Designing a minibinder against a Knr4/Smi1-like protein

The site on this Knr4/Smi1-like domain-containing protein from Stieleria maiorica posed a problem of mixed chemistry. Small nonpolar patches lay among arginines, amides and acidic loops, so a binder had to cover hydrophobic surface without depriving polar groups of partners. All structures and binding effects described here were computed, and none was measured.

Target sequence: MSTFTDNAVLEMFRDLPGHRGCADGEFDAIESRLGIKFPGYYRRLMSFDSDRLINTGMILPLSQIRANTIAEIDPLDGEPPIIVTPRIVFAVDDIRAIFAMDCLGSDDSPVYEFDHYNADEDSQPIKIHDTLAPFFADILRVYLGLR

Starting binder, 94 residues: SYKDDIKELKDDFIEYIEENPDASADELKEQIKIFLKTLQEIKNKAVGDEDTELLIVRAQKLLAKVYRKVKKHGPENLEEYYDKIIDILDELLN

Predicted complex (target, then binder):
Amino acid sequence: MSTFTDNAVLEMFRDLPGHRGCADGEFDAIESRLGIKFPGYYRRLMSFDSDRLINTGMILPLSQIRANTIAEIDPLDGEPPIIVTPRIVFAVDDIRAIFAMDCLGSDDSPVYEFDHYNADEDSQPIKIHDTLAPFFADILRVYLGLR
Amino acid sequence: SYKDDIKELKDDFIEYIEENPDASADELKEQIKIFLKTLQEIKNKAVGDEDTELLIVRAQKLLAKVYRKVKKHGPENLEEYYDKIIDILDELLN
């Protein structure tokens, strides 16, 4: 059985009608508050259709990025921070794996994962993708009911 | 409102703990996943309330830590974590 390529998944997403995305001011506010610059790819994708991306259940609304990032920088239990700025949490799953990207102003970023569900005391975030597109394609494949 | 949802979650959490003192590790792990998903749903209703969002994420991290301890060491010695989670839920209700 074949599976859809990442490119085909992203094309199907782009071809859906009724896109609604974030305004520039929403990005600018978070960038100013955290002292970061979102990757251009992330910003373009969320400007295009953040509503569907958020509906996947994993992609955070922009308004939740700060709280989710602060929780990992300033841990409650006195554990060492899992991430430091300008690495920012932009996605979570429903059992608390977090996904982060580097917000240095480059057009793209690797995706890093920290899985609180399976972590040991010495676990570190791991790079799961060299770029953002395959991560979004993976999430969209599930949301769209594709293989 | 999300405060009603938090109250219901707190009541369900306490009730589960009191009614299932002998839950197996597998049973407890599955119930923890349910609580984690419920917190995520409530967090999505609290968009824009950063103090609420931060407290919910902290509760989720504590539940994930309980899940890890149950997975590694079994379902014993969890009371300190349960107390911390209840304290956060109480703070959310203020």

The binder approached through helices 2 and 3. Each design was made from, and compared with, the best sequence so far, called the baseline. Residues belong to the binder unless assigned to the target.

Design 1. A64S replaced a helix 3 alanine that rested against target H116. The modelled interaction became much stronger. Serine hydrogen-bonded to the backbone of target I95 and contacted target R96, while the binder shifted, bringing Q40 and N44 into hydrogen bonds with target Q64. A small hydroxyl probably suited this spot by reaching the backbone without crowding it. This became the baseline.

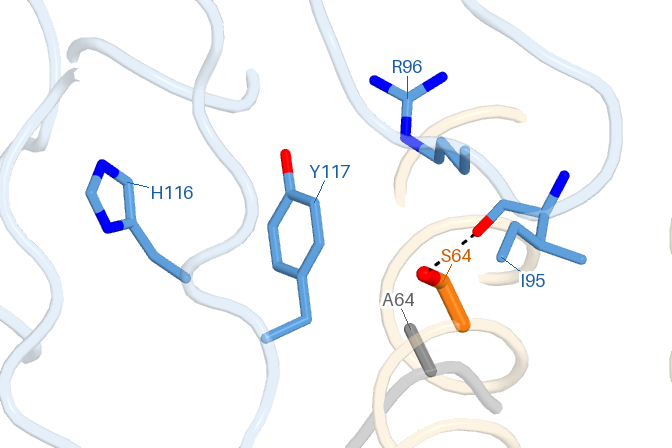
A64S near target I95, R96, H116 and Y117, with the old side chain gray, the new one orange and target residues blue. In every panel, a dashed line is a polar contact in that particular model; the discussion ignores those that don't recur across predictions.

Design 2. K43R+Y81F changed a helix 2 lysine lying against target Q64, near the like charge of target R96, and a helix 4 tyrosine that grazed target A119. Predicted affinity was lower. R43 hydrogen-bonded to target Q64 and N68, but F81 made no lasting contact, and R68 lost its salt bridge to target D115. That loss may have outweighed the new bonds.

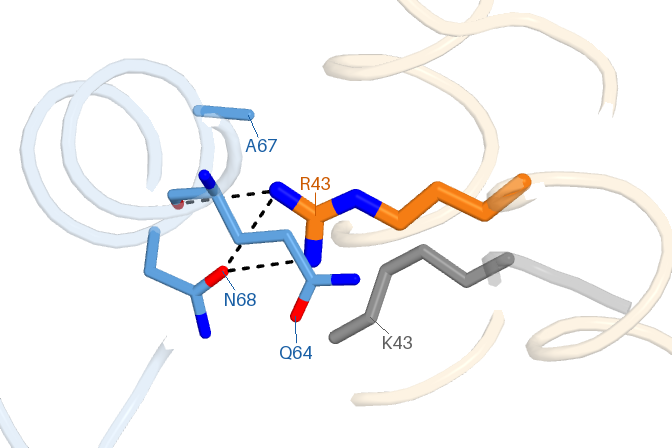
K43R beside target Q64, A67 and N68.

Design 3. R68H replaced a helix 3 arginine that bonded to the target's I95 backbone and D115 and touched its Y117. Predicted binding was essentially unchanged. Histidine lay against target H116 and Y117, so ring packing apparently compensated for the lost polar contacts. The baseline was kept.

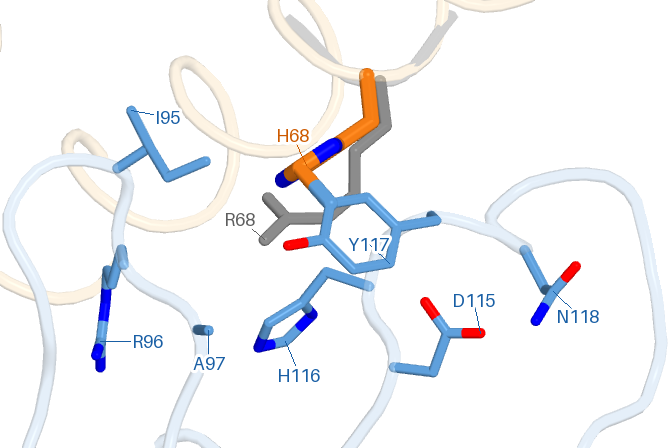
R68H among target I95, D115, H116 and Y117.

Design 4. I88L+L92I exchanged two helix 4 residues, neither in steady contact with the target. The design was predicted to bind more tightly. Both new side chains also stayed clear, although K61 now touched target H116. The contacts did not explain the gain, which may have reflected packing within the binder. Both replacements entered the baseline.

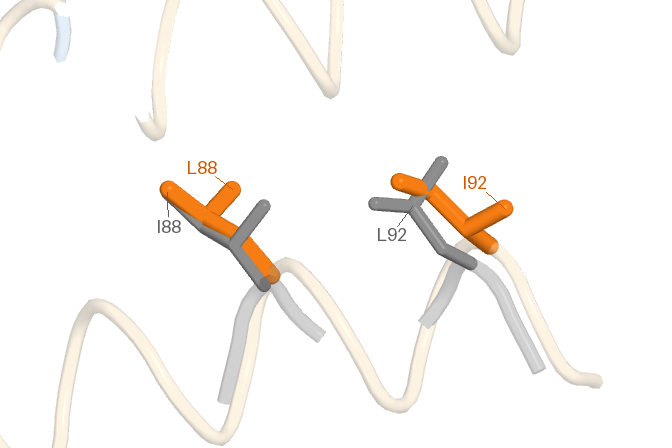
I88L and L92I, with no target residue close enough to draw.

Design 5. S64L+Y67L replaced the serine bonded to the target's I95 backbone and a tyrosine packed against that same residue. The result was a large predicted loss. L64 touched target I95 and H116, and L67 touched target Y117, but the backbone bond disappeared, as did the salt bridge from K33 to target D94. Extra nonpolar contact was probably a poor substitute for these links.

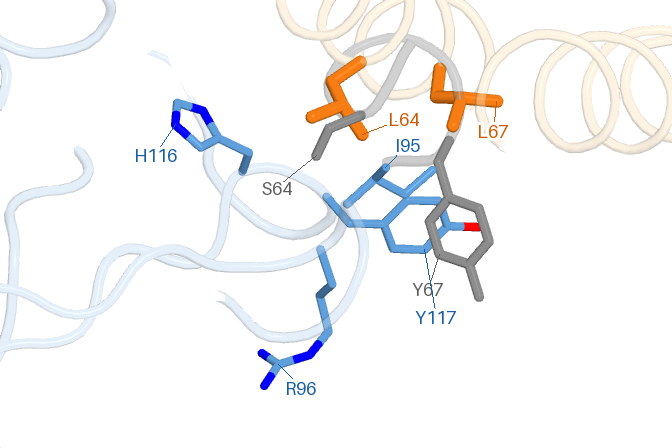
S64L and Y67L near target I95, R96, H116 and Y117.

Design 6. E50D+V57G shortened two helix 3 residues: a glutamate paired with target R33 and R66, and a valine covering target A67 and N68. The modelled interaction got weaker. Aspartate kept both salt bridges, whereas glycine scarcely reached target A71, and the binder shifted. Lost packing and glycine's poor helix propensity were plausible causes, though neither replacement was tested alone.

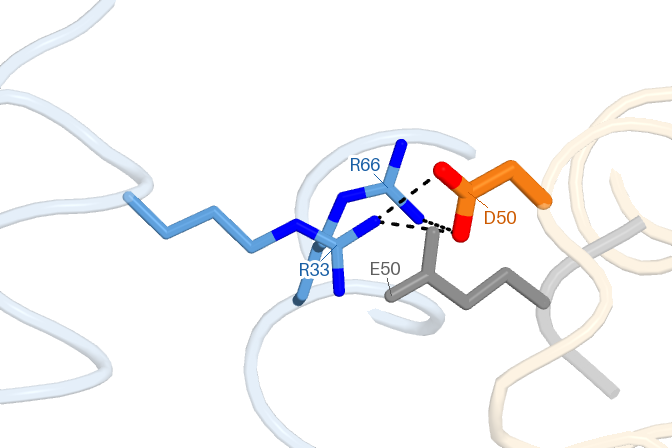
E50D facing target R33 and R66.

Design 7. V47E replaced a loop valine that only brushed target S63. Predicted affinity stayed about level. Glutamate hydrogen-bonded to that serine, but a bond at the interface edge may offer little over bonding to water. The replacement was not kept.

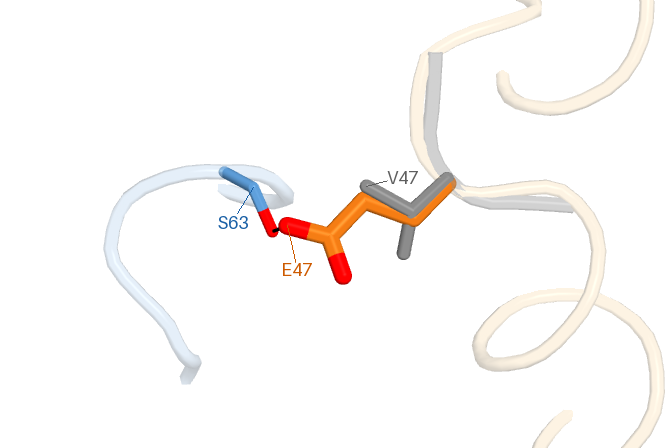
V47E beside target S63.

Design 8. N44S shortened a helix 2 residue that hydrogen-bonded to target Q64. The modelled interaction hardly changed. Serine made only glancing contact with the glutamine, suggesting that this bond was dispensable. The baseline retained asparagine.

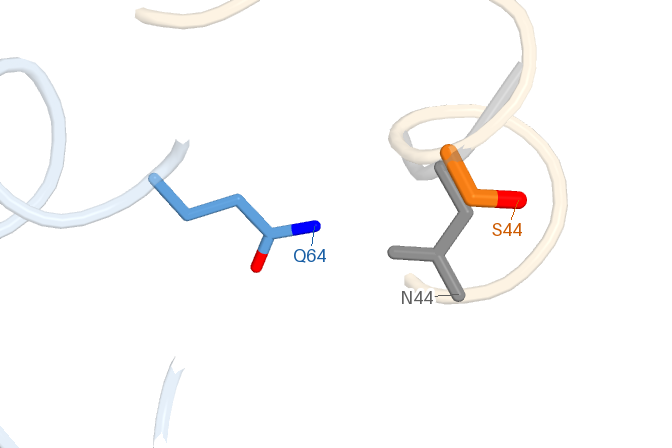
N44S beside target Q64.

Design 9. E53N+L54M changed a helix 3 glutamate that skimmed target S63 and A67, and a leucine seated on target A67, I70 and A71. The pair was predicted to impair binding severely. N53 hydrogen-bonded to target Q64, but Q40 lost its own bond there, and M54 no longer covered target A71. Competition for the glutamine and a poorer nonpolar fit could both have contributed.

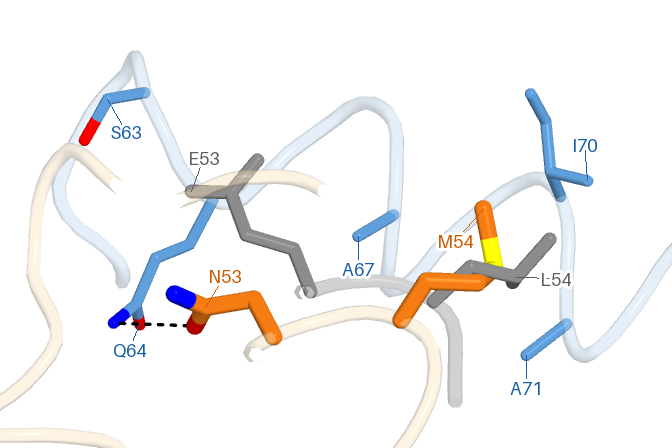
L54M and E53N near target S63, Q64, A67, I70 and A71.

Design 10. K43L+R68H replaced the lysine against target Q64 and the arginine contacting target I95, D115 and Y117. Predicted affinity was higher. L43 stayed against target Q64, H68 stayed against target Y117, and E53 gained a salt bridge to target R66. Since R68H alone had been neutral on an earlier baseline, removing the lysine's charge from the vicinity of target R96 was a plausible but unproven explanation. Both replacements were carried forward.

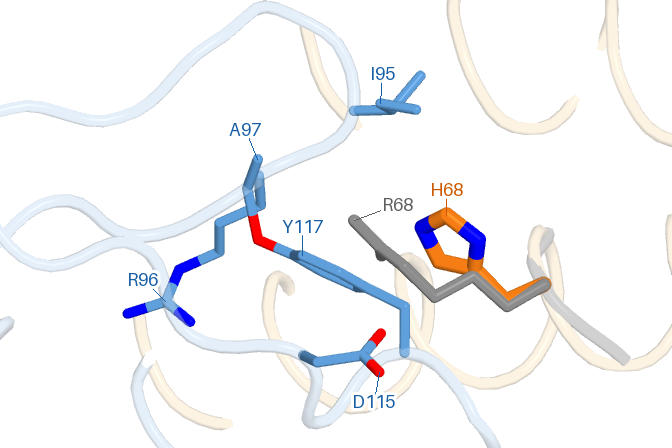
R68H near target I95, R96, D115 and Y117.

Design 11. L36F+L88G changed a helix 2 leucine packed on target I95 and a helix 4 leucine now grazing target L76. This design was predicted to bind more weakly. F36 preserved the packing, while G88 had no steady contact. Glycine may have loosened helix 4, but its effect could not be separated from that of the larger ring.

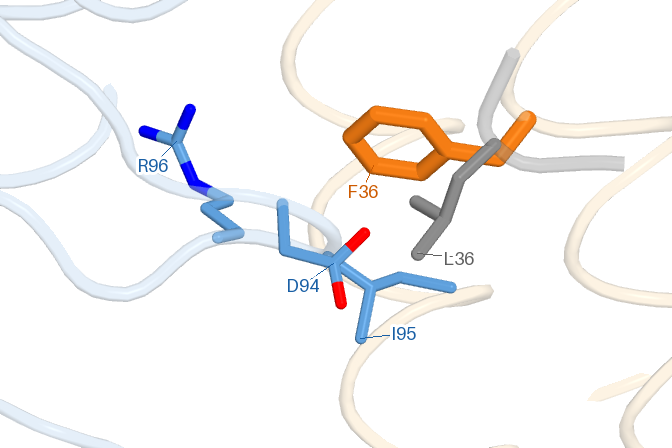
L36F near target D94, I95 and R96.

Design 12. L88I altered the same leucine at the fringe of target L76. There was no appreciable predicted gain or loss. Isoleucine touched the target just as lightly, suggesting that either branched side chain would serve. The baseline kept L88.

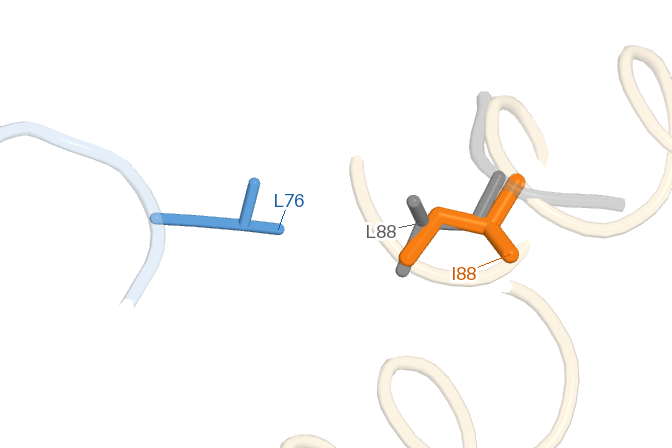
L88I beside target L76.

Design 13. R58M+Y81I replaced a helix 3 arginine that bonded to the target's D74 backbone and leaned on its L76, plus a tyrosine without steady target contact. A predicted loss followed. Methionine preserved the packing but not the bond, I81 stayed clear, and E53 lost its salt bridge to target R66. Arginine's combination of a nonpolar stem and a polar tip probably suited this loop.

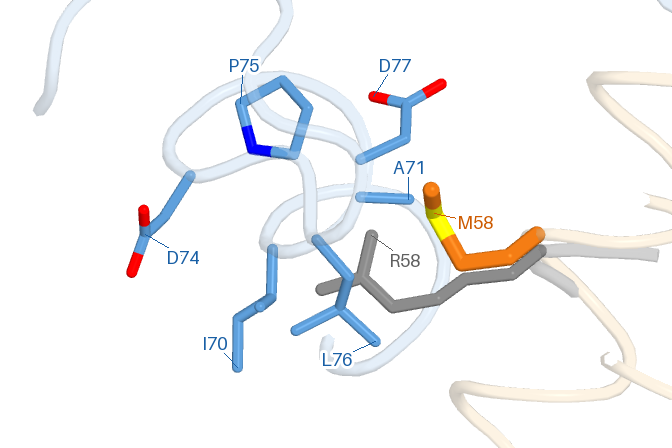
R58M near target D74, P75, L76 and D77.

Design 14. E50N+K61Y removed two charges from helix 3: the glutamate paired with target R33 and R66, and a lysine bonded to the target's E72 and A71 backbone. The modelled interaction weakened. N50 merely touched target R66, while Y61 lay across target E72, P75 and D77, hydrogen-bonding to the last. These contacts apparently could not repay the lost salt bridges.

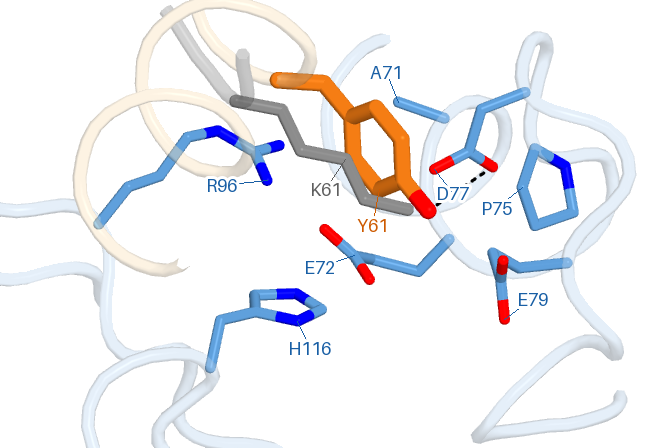
K61Y near target A71, E72, P75 and D77.

Design 15. Q40R+L88K put positive charges in place of the glutamine bonded to target Q64 and the leucine near target L76. The replacements were predicted to impair binding. R40 bonded to the backbone of target G57 instead, K88 made no stable contact, and L54 slipped off target A67. Either the redirected bond or the loss of a nonpolar residue in helix 4 could have been responsible.

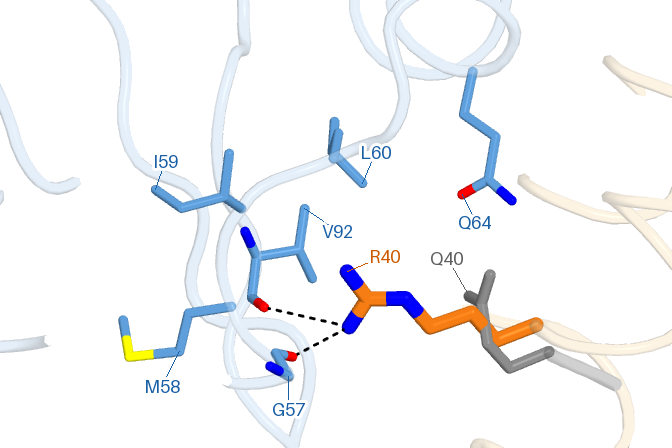
Q40R near target G57 and Q64.

Design 16. S64F replaced the serine that bonded to the target's I95 backbone and touched its Y117. Predicted affinity fell. Phenylalanine spread over target D94, I95 and R96, while K33 and L36 lost their contacts there. As with leucine in design 5, a bulky group unable to hydrogen-bond seemed ill suited to this position.

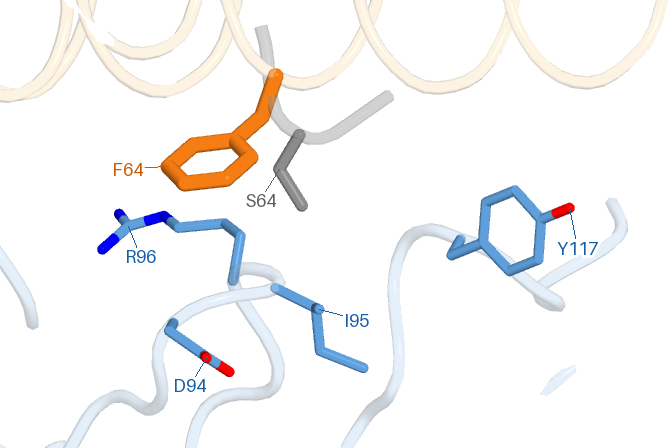
S64F among target D94, I95, R96 and Y117.

Design 17. V57D+K61N changed the valine on target A67 and N68 and the lysine paired with target E72. The design was predicted to bind far more weakly. D57 bonded to target N68 and R96, and N61 to target E72, R96 and H116, but the salt bridge to target E72 vanished and contacts with target R66 thinned. The new bonds probably failed to offset the cost of stripping water from an aspartate.

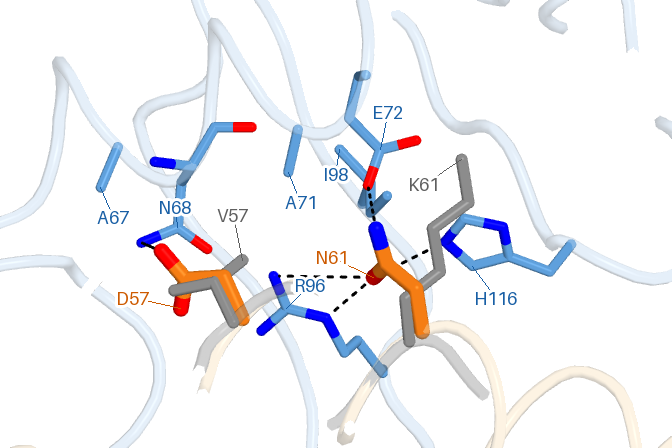
K61N and V57D near target A67, N68, E72, R96 and H116.

Design 10 was best overall, carrying K43L+A64S+R68H+I88L+L92I. Its interface was modelled with confidence, and it was predicted to bind far more tightly than the starting binder.

Final sequence: SYKDDIKELKDDFIEYIEENPDASADELKEQIKIFLKTLQEILNKAVGDEDTELLIVRAQKLLSKVYHKVKKHGPENLEEYYDKIIDLLDEILN

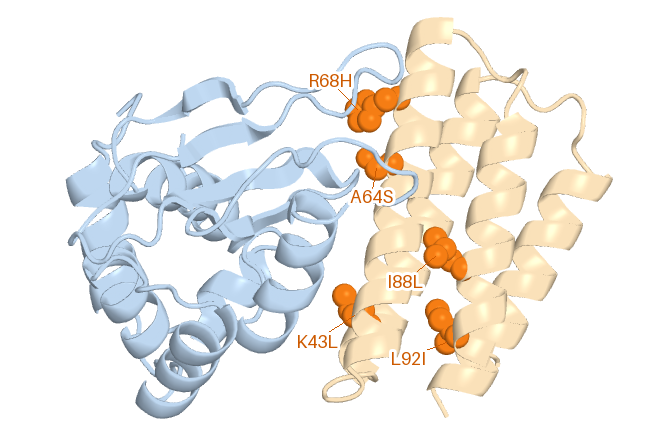
The final complex, with the target pale blue, the binder pale orange and side chains differing from the start as orange spheres.

For this target, the predictions favored a small hydrogen-bonding residue at binder position 64, directed at the target's I95 backbone, with L36 and Y67 packing nearby and K33 pairing with target D94. Along helix 3, they favored an acid at 50 for target R33 and R66, branched nonpolar residues at 54 and 57 for the surface around target A67, and long basic residues at 58 and 61 for the target's D74 backbone and E72. Glutamine at 40 and leucine at 43 suited target Q64. Most of these preferences came from paired replacements or retained contacts and were less certain than the one at 64.

Positions 44, 47 and 68 tolerated change, and 88 accepted leucine or isoleucine. The predictions argued against bulk at 64 and, more tentatively, against positive charge at 43, glycine or charge at 57 and 88, and trading established salt bridges for additional hydrogen bonds.